Student: The target is an acetyltransferase from Picrophilus torridus.

Its sequence: MPLKIREFNDNDINGIYKVEMLSFGRGAYSYEMIDEMLHDKNSITLVLDNNNIIGYATAVKLNSSSMDVESIAVIPEYQGHGYGKLLLSSLEDKMRGLGYLYSILEVRSMNYRAISMYKKNGYREIEYIKNYYEVNDPGGRDAIRMIKSLH

The starting minibinder: MIEEKIKQLIANGVDLKSFAVKILKELSDSEEIKNAIEKFLKGEYTGSGRSIRLIIHLFKKLIESVPVDATAEELIKKFKELKNE

Predicted structure:
Amino acid sequence: MPLKIREFNDNDINGIYKVEMLSFGRGAYSYEMIDEMLHDKNSITLVLDNNNIIGYATAVKLNSSSMDVESIAVIPEYQGHGYGKLLLSSLEDKMRGLGYLYSILEVRSMNYRAISMYKKNGYREIEYIKNYYEVNDPGGRDAIRMIKSLH
Amino acid sequence: MIEEKIKQLIANGVDLKSFAVKILKELSDSEEIKNAIEKFLKGEYTGSGRSIRLIIHLFKKLIESVPVDATAEELIKKFKELKNE
């Protein structure tokens, strides 16, 4: 069947974990952490299903008006096709449908591709956070916090 | 329960706040991460974000891995062991 975006179910955990490992390397969550995140009552997880799980995105409640986009990941061979943007917009639709006013995220300050994609999708920078990330990689340890009004 | 074990460690004289500050120099200087750890130690909602989830998971594993009468020195030793995994 054709590619689709849908809410996760328990059969997806292994696929999501594989996407996590391929996308975040040393910064990847463990299987236990993925399981806990997916079953957090304050979280929403969508998957990109192409007969297998090739991407996922998770938002977590931050407060009564805002959710944090904690993760967006697409496996490397499917990157560059707009799927990250599709996951993000689908997640925003879920947030909007639940009555949230703002989408907030953190991104490594030198992850120029992700920052560009967020800016093109209505996010703006609101804070620079030094040494936010423990693991140093080409994206650096610093984070840029970005926000989007969902209305 | 992790919350009860934290209380027991504090009751046994461990300054978990000072311990957390000490190891944060090796992990993160973010005020947001410091606040999340303080909330975790109080049993409160820590907030969200990948860095917050990773650091809280590390602290949870550390607390779970030591006896309730562990010293601050033993916590530092265990932290170094976990970091090297």
């Amino acid at each position: 069947m054709p590619l689709k975006i849908r809410e996760f179910n328990d059969n997806d955990i292994n696929g999501i974990y594989k996407v996590e490992m391929l996308s975040f390397g040393r910064g990847a969550y463990s299987y236990e952490m993925i399981d806990e995140m997916l079953h957090d009552k304050n979280s929403i997880t969508l998957v990109l299903d192409n007969n297998n799980i090739i991407g996922y995105a998770t938002a977590v409640k931050l407060n009564s008006s805002s959710m944090d986009v904690e993760s967006i990941a697409v496996i490397p061979e499917y990157q560059g096709h707009g799927y990250g943007k599709l996951l993000l917009s689908s997640l925003e639709d879920k947030m909007r449908g639940l009555g949230y006013l703002y989408s907030i995220l953190e991104v490594r300050s030198m992850n120029y591709r992700a920052i560009s994609m967020y800016k093109k999708n209505g996010y703006r920078e609101i804070e620079y956070i030094k040494n936010y990330y423990e693991v140093n990689d080409p994206g650096g340890r610093d984070a840029i916090r970005m926000i989007k009004s969902l209305h | 329960m992790i919350e009860e074990k934290i209380k027991q460690l504090i009751a046994n004289g461990v300054d978990l706040k000072s311990f957390a500050v000490k190891i944060l120099k090796e992990l993160s200087d973010s005020e947001e991460i410091k606040n999340a750890i303080e909330k975790f130690l109080k049993g409160e909602y820590t907030g969200s974000g990948r860095s917050i989830r990773l650091i809280i998971h590390l602290f949870k594993k550390l607390i779970e891995s030591v006896p309730v009468d562990a010293t601050a020195e033993e916590l530092i030793k265990k932290f170094k062991e976990l970091k090297n995994e």

Tutor: Every structure and outcome here is a computed prediction, unconfirmed by experiment.

Student: The first step mutates the binder's Glu32 to Gln, Ser48 to Asn and Arg50 to Lys. What happens?

Tutor: It is expected to hurt badly, leaving no reliable pose. Arg50 originally forms a salt bridge with target Glu20, hydrogen-bonds to Ser71 and the Gly27 backbone, and lies against Phe24, Tyr29 and Glu70. Lysine keeps the charge but may not sustain that network, though the other mutations could share the blame. The starting design remains the template, the best so far, on which each step builds.

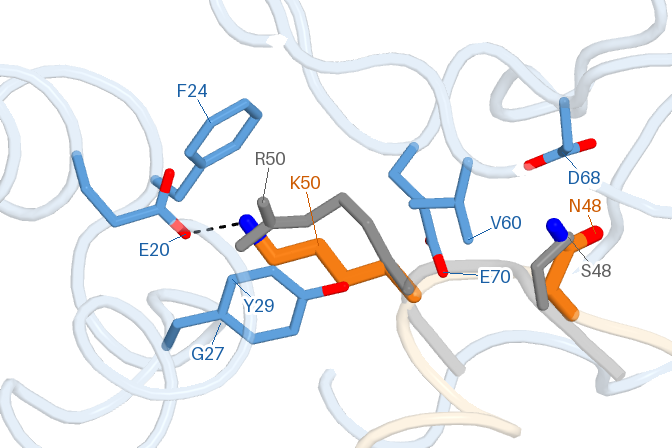
Arg50 to Lys and Ser48 to Asn, with old side chains gray, new ones orange, and target residues including Glu20, Tyr29 and Val60 blue. Here and below, any dashes link polar atoms that lie close in one sampled model; the text counts only contacts that most of the models share.

Student: What about Ser48 to Pro?

Tutor: By the model, binding becomes more likely. In this loop, serine touches target Val60, while proline also reaches Lys61, Leu62 and Asp68. Binder Gly49 gains a backbone hydrogen bond to target Glu70. The ring probably fills the surface better and steadies the loop. Pro48 joins the template.

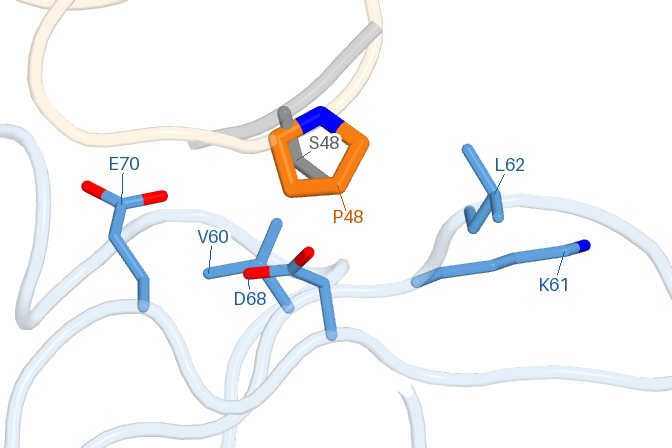
Ser48 to Pro beside target Val60, Lys61, Leu62 and Asp68.

Student: And Leu27 to Ile, Ser30 to Asn and Ile37 to Val?

Tutor: They are expected to help, and all are carried forward. Loop residue Ser30 only grazes the target, whereas asparagine hydrogen-bonds to its Lys130 backbone and rests against Asn131. Ile27 keeps leucine's contacts with target Glu134 and Arg141, and position 37 has no lasting contact. Asparagine's longer reach is a plausible cause, but it isn't isolated.

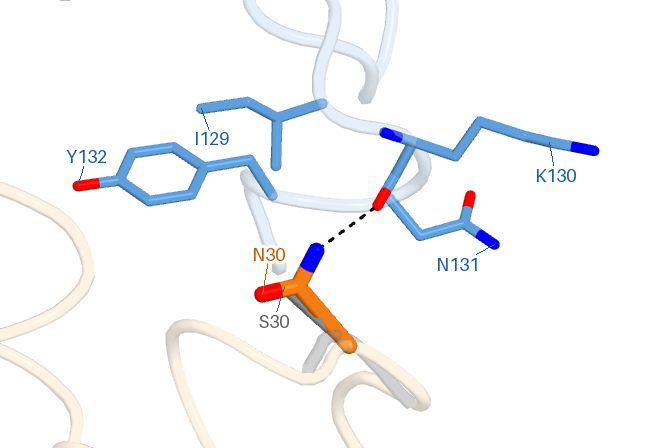
Ser30 to Asn near target Lys130 and Asn131.

Student: Ile27 to Asn, Glu32 to Trp and Arg53 to Gly?

Tutor: That design is far less likely to bind, by the model, and has no dependable placement. In the template, Glu32 pairs with target Arg145, while Arg53 pairs with target Glu70 and lies across Tyr29, Met33 and Met37. Neither tryptophan nor glycine can supply those charges, which may explain the loss.

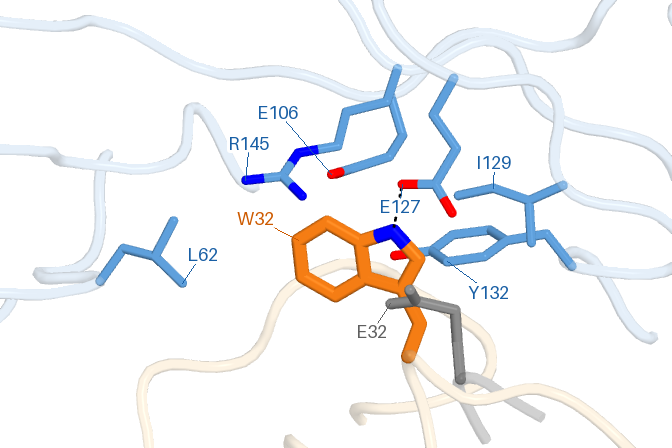
Glu32 to Trp near target Glu127, Tyr132 and Arg145.

Student: How about Asn30 to Asp, Gly49 to Arg and Arg53 to Asn?

Tutor: These are expected to hurt greatly, and no clear pose emerges. Asn53 is neutral and probably too short to replace arginine against target Glu70 and the methionines. Arg49 may also crowd the spot where the binder's backbone meets Glu70.

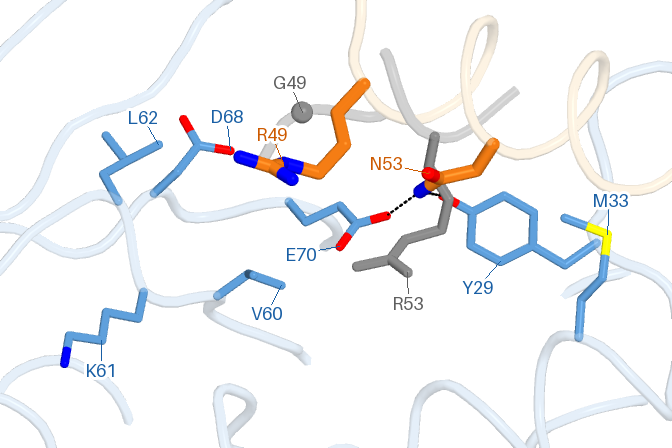
Arg53 to Asn and Gly49 to Arg near target Met33, Asp68 and Glu70.

Student: What do Ile27 to Leu, Lys34 to Phe and Pro48 to Ser do?

Tutor: They make binding less likely, by the model. Ser48 hydrogen-bonds to target Asp68 but gives up Lys61 and Leu62, and binder Tyr45 and Gly49 lose their hydrogen bonds to the target. Leu27 lacks the backbone bond to target Arg141, and Phe34 makes no stable contact. This fits the idea that proline organizes the loop, and the template keeps it.

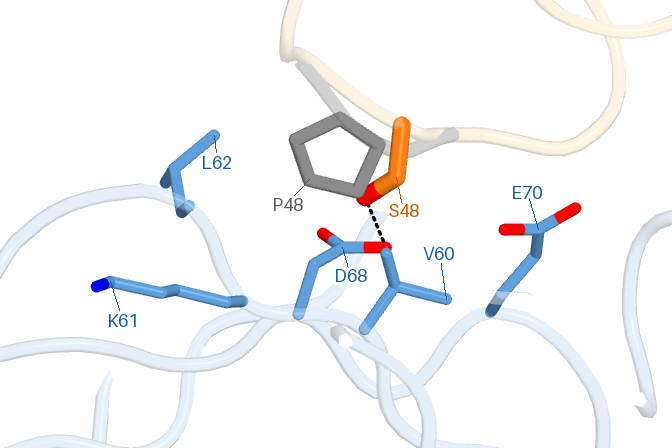
Pro48 to Ser beside target Val60, Leu62 and Asp68.

Student: Ser51 to Ala?

Tutor: It is expected to make little difference. This helix 4 serine touches target Tyr132 and hydrogen-bonds to its backbone. Alanine loses the bond but touches both Tyr132 and Tyr133, perhaps an even trade. The template retains serine.

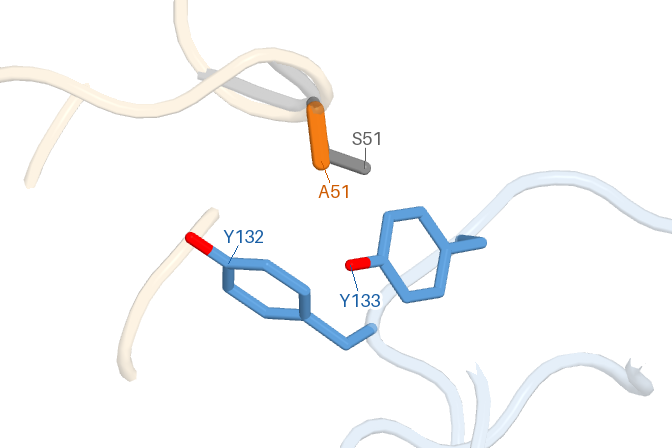
Ser51 to Ala beside target Tyr132 and Tyr133.

Student: Lys17 to Glu?

Tutor: Binding is about as likely as before, by the model. Neither residue at this helix 2 position engages the target, which may be why reversing the charge matters little. Lys17 stays.

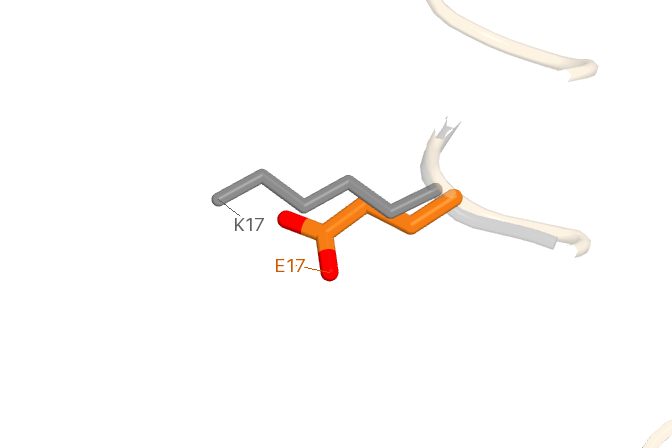
Lys17 to Glu, with no target residue close enough to draw.

Student: And Gln8 to Glu with Lys34 to Leu?

Tutor: The pair is expected to help and enters the template. These positions, in helices 1 and 3, have no lasting target contact before or after. Elsewhere, binder Arg53 gains a salt bridge to target Asp40, while binder Ser28 and Asn30 lose contacts with target Asn131. The contacts don't clearly explain the gain.

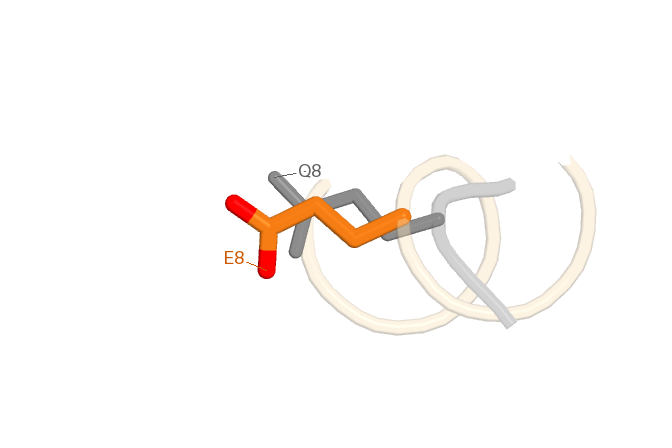
Gln8 to Glu, with no target residue near enough to show.

Student: What follows from Ile27 to Arg, Glu32 to Asp and Leu54 to Val?

Tutor: This step is expected to hurt, so the template stands. Arg27 adds a salt bridge to target Glu134, Asp32 still pairs with target Arg145, and Val54 still meets target Tyr29 and Met33. However, Asn30 loses its bond to target Lys130, and Arg53 loses touch with target Met33. The shorter side chains may shift the fit by more than a new charge pair can repay.

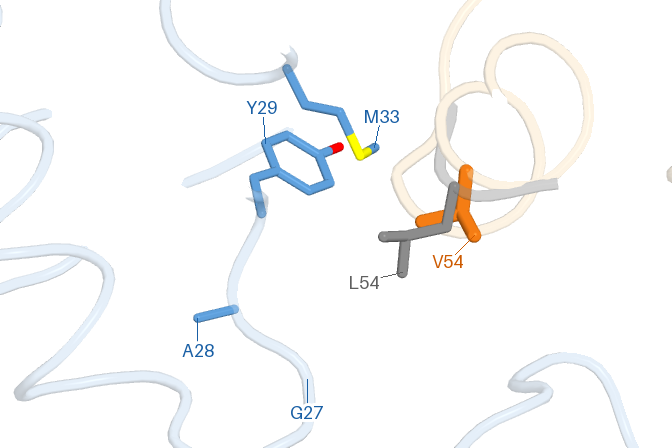
Leu54 to Val near target Tyr29 and Met33.

Student: Ile23 to Val, Glu38 to Lys and Ser51 to Ala?

Tutor: No real change is expected, and none is kept. Positions 23 and 38 hold no steady contact with the target, and Ala51 again exchanges a hydrogen bond for contact with target Tyr133.

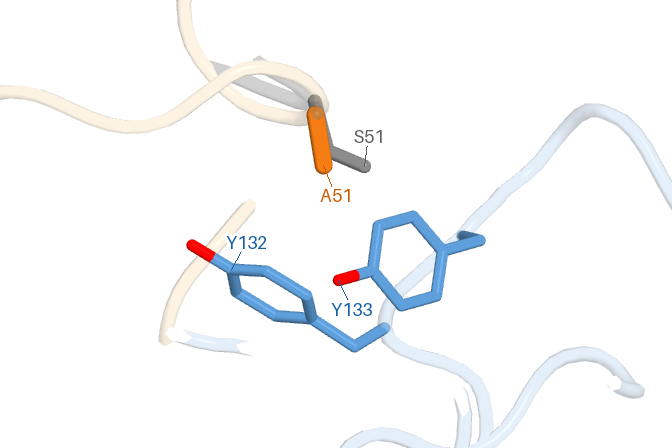
Ser51 to Ala with target Tyr132 and Tyr133.

Student: How about Tyr45 to Trp, Arg50 to Thr and Ser51 to Met?

Tutor: Binding becomes much less likely, by the model, with no trustworthy pose. The template's loop residue Tyr45 touches target Asn42 and hydrogen-bonds to the Lys61 backbone. Tryptophan may disturb that, threonine probably cannot reach target Glu20, and methionine may crowd target Tyr132. Their effects can't be separated.

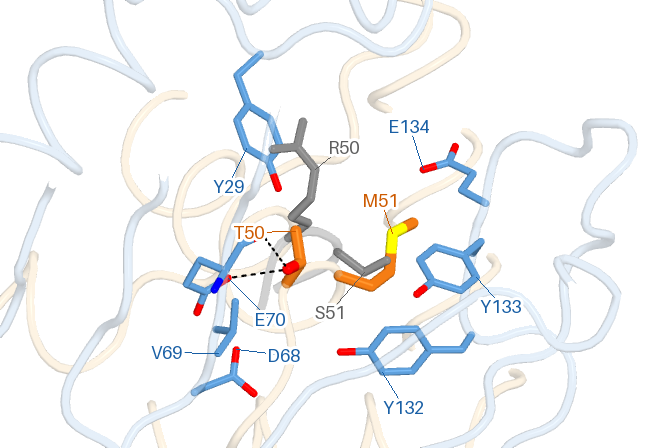
Arg50 to Thr and Ser51 to Met near target Tyr29, Glu70 and Tyr132.

Student: Gly49 to Tyr on its own?

Tutor: That alone is expected to hurt severely, leaving the binder without a settled position. Glycine brings the loop's backbone close enough to bond with target Glu70. A bulky ring probably doesn't fit, or the loop may need a bend that glycine makes easily.

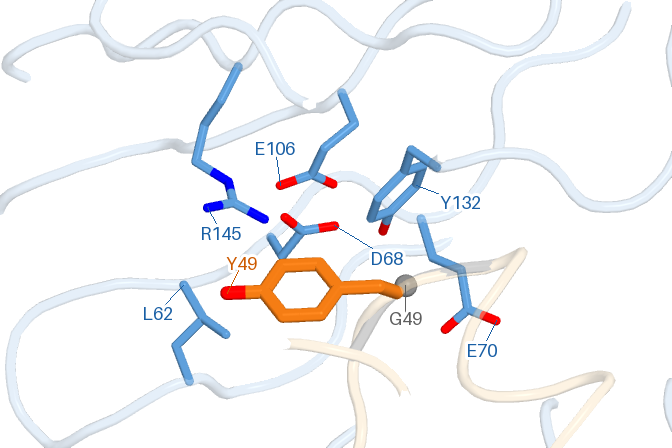
Gly49 to Tyr near target Asp68, Glu70 and Tyr132.

Student: Ile27 to Arg, His57 to Leu and Lys83 to Met?

Tutor: By the model, this design is far less likely to bind, and its pose is uncertain. In the template, His57 of helix 4 rests against the target's Glu32 and Met33, and Lys83 of helix 5 pairs with target Glu134. Nonpolar replacements may suit these acidic neighbours poorly. Arg27 appears in an earlier variant that keeps its pose, which casts suspicion on the other two without proving it.

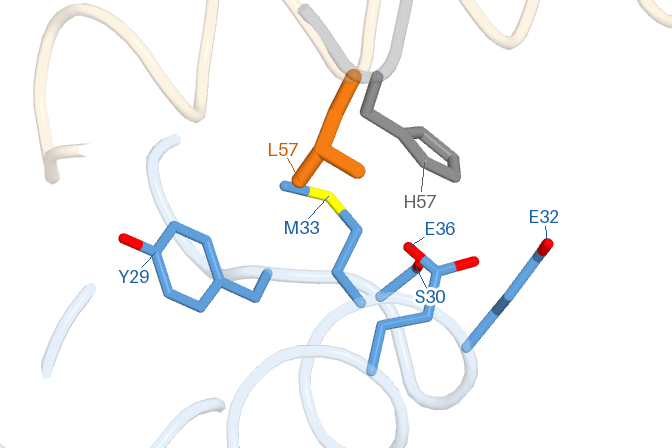
His57 to Leu, laid onto the template's pose, near target Glu32, Met33 and Glu36.

Student: What does Ser51 to Ala alone do in the current template?

Tutor: Again it is expected to be neutral. Alanine meets target Tyr132 and Tyr133 without serine's hydrogen bond, so the hydroxyl seems dispensable. Ser51 stays.

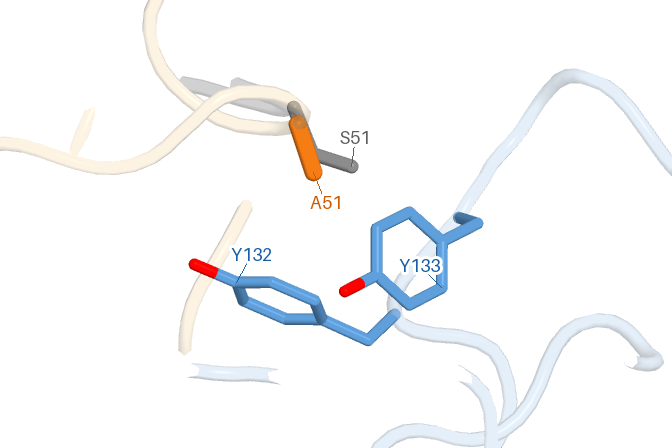
Ser51 to Ala next to target Tyr132 and Tyr133.

Student: Asn30 to Tyr, Arg50 to Tyr and Leu54 to Tyr?

Tutor: They are expected to hurt a great deal, and no convincing complex forms. Tyrosine cannot replace Arg50's salt bridge to target Glu20. The rings may also be too large where Asn30 meets the target's Lys130 backbone and Leu54 meets its Tyr29 and Met33.

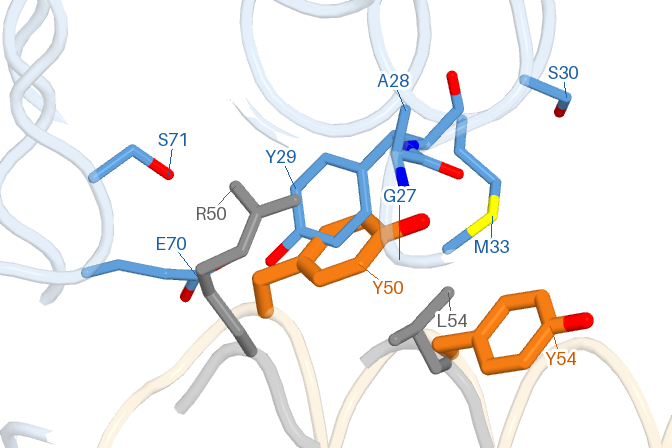
Arg50 to Tyr and Leu54 to Tyr, laid onto the template's pose, near target Tyr29, Met33 and Glu70.

Student: And Gly49 to Arg, Arg50 to Tyr and Arg53 to Tyr?

Tutor: The model makes binding far less likely and finds no firm pose. Helix 4 loses the charges that pair with target Glu20, Asp40 and Glu70. An arginine at 49 apparently doesn't compensate, and may itself disrupt the loop. The template is unchanged.

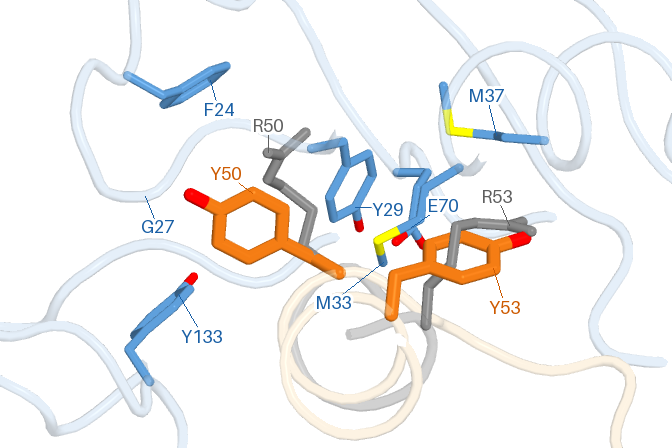
Arg50 to Tyr and Arg53 to Tyr near target Phe24, Tyr29, Met37 and Glu70.

Student: Which design comes out best?

Tutor: The template carrying Gln8 to Glu, Leu27 to Ile, Ser30 to Asn, Lys34 to Leu, Ile37 to Val and Ser48 to Pro. By the model, it is far more likely to bind than the starting design, and its interface is confidently predicted.

Its sequence: MIEEKIKELIANGVDLKSFAVKILKEISDNEEILNAVEKFLKGEYTGPGRSIRLIIHLFKKLIESVPVDATAEELIKKFKELKNE

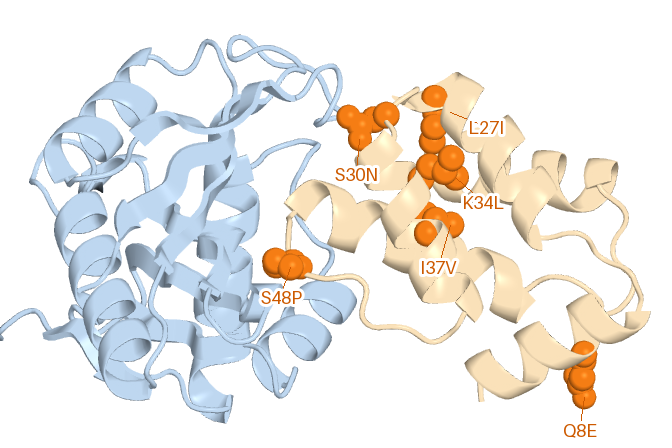
The final complex, with the target pale blue, the binder pale orange, and side chains that differ from the start as orange spheres.

Student: What does this target want from a binder?

Tutor: The predictions favor arginines at binder positions 50 and 53, whose tips pair with target Glu20, Asp40 and Glu70 while their long side chains cover the aromatic and methionine patch around Tyr29 and Met33. Binder Leu54 and His57 extend that cover, and position 51 accepts a small serine or alanine. In the preceding loop, they favor Pro48 against target Val60 to Leu62, and Gly49 beside target Glu70. Both of these loop preferences are supported by single mutations.

Around this core, the favored design sets Tyr45 at target Lys61, Asn30 at the target's Lys130 backbone, Ile33 on target Tyr132, Glu32 opposite target Arg145, and Lys83 opposite target Glu134. The predictions argue against bulk at position 49 and against replacing either arginine, although the arginines only ever change alongside other residues.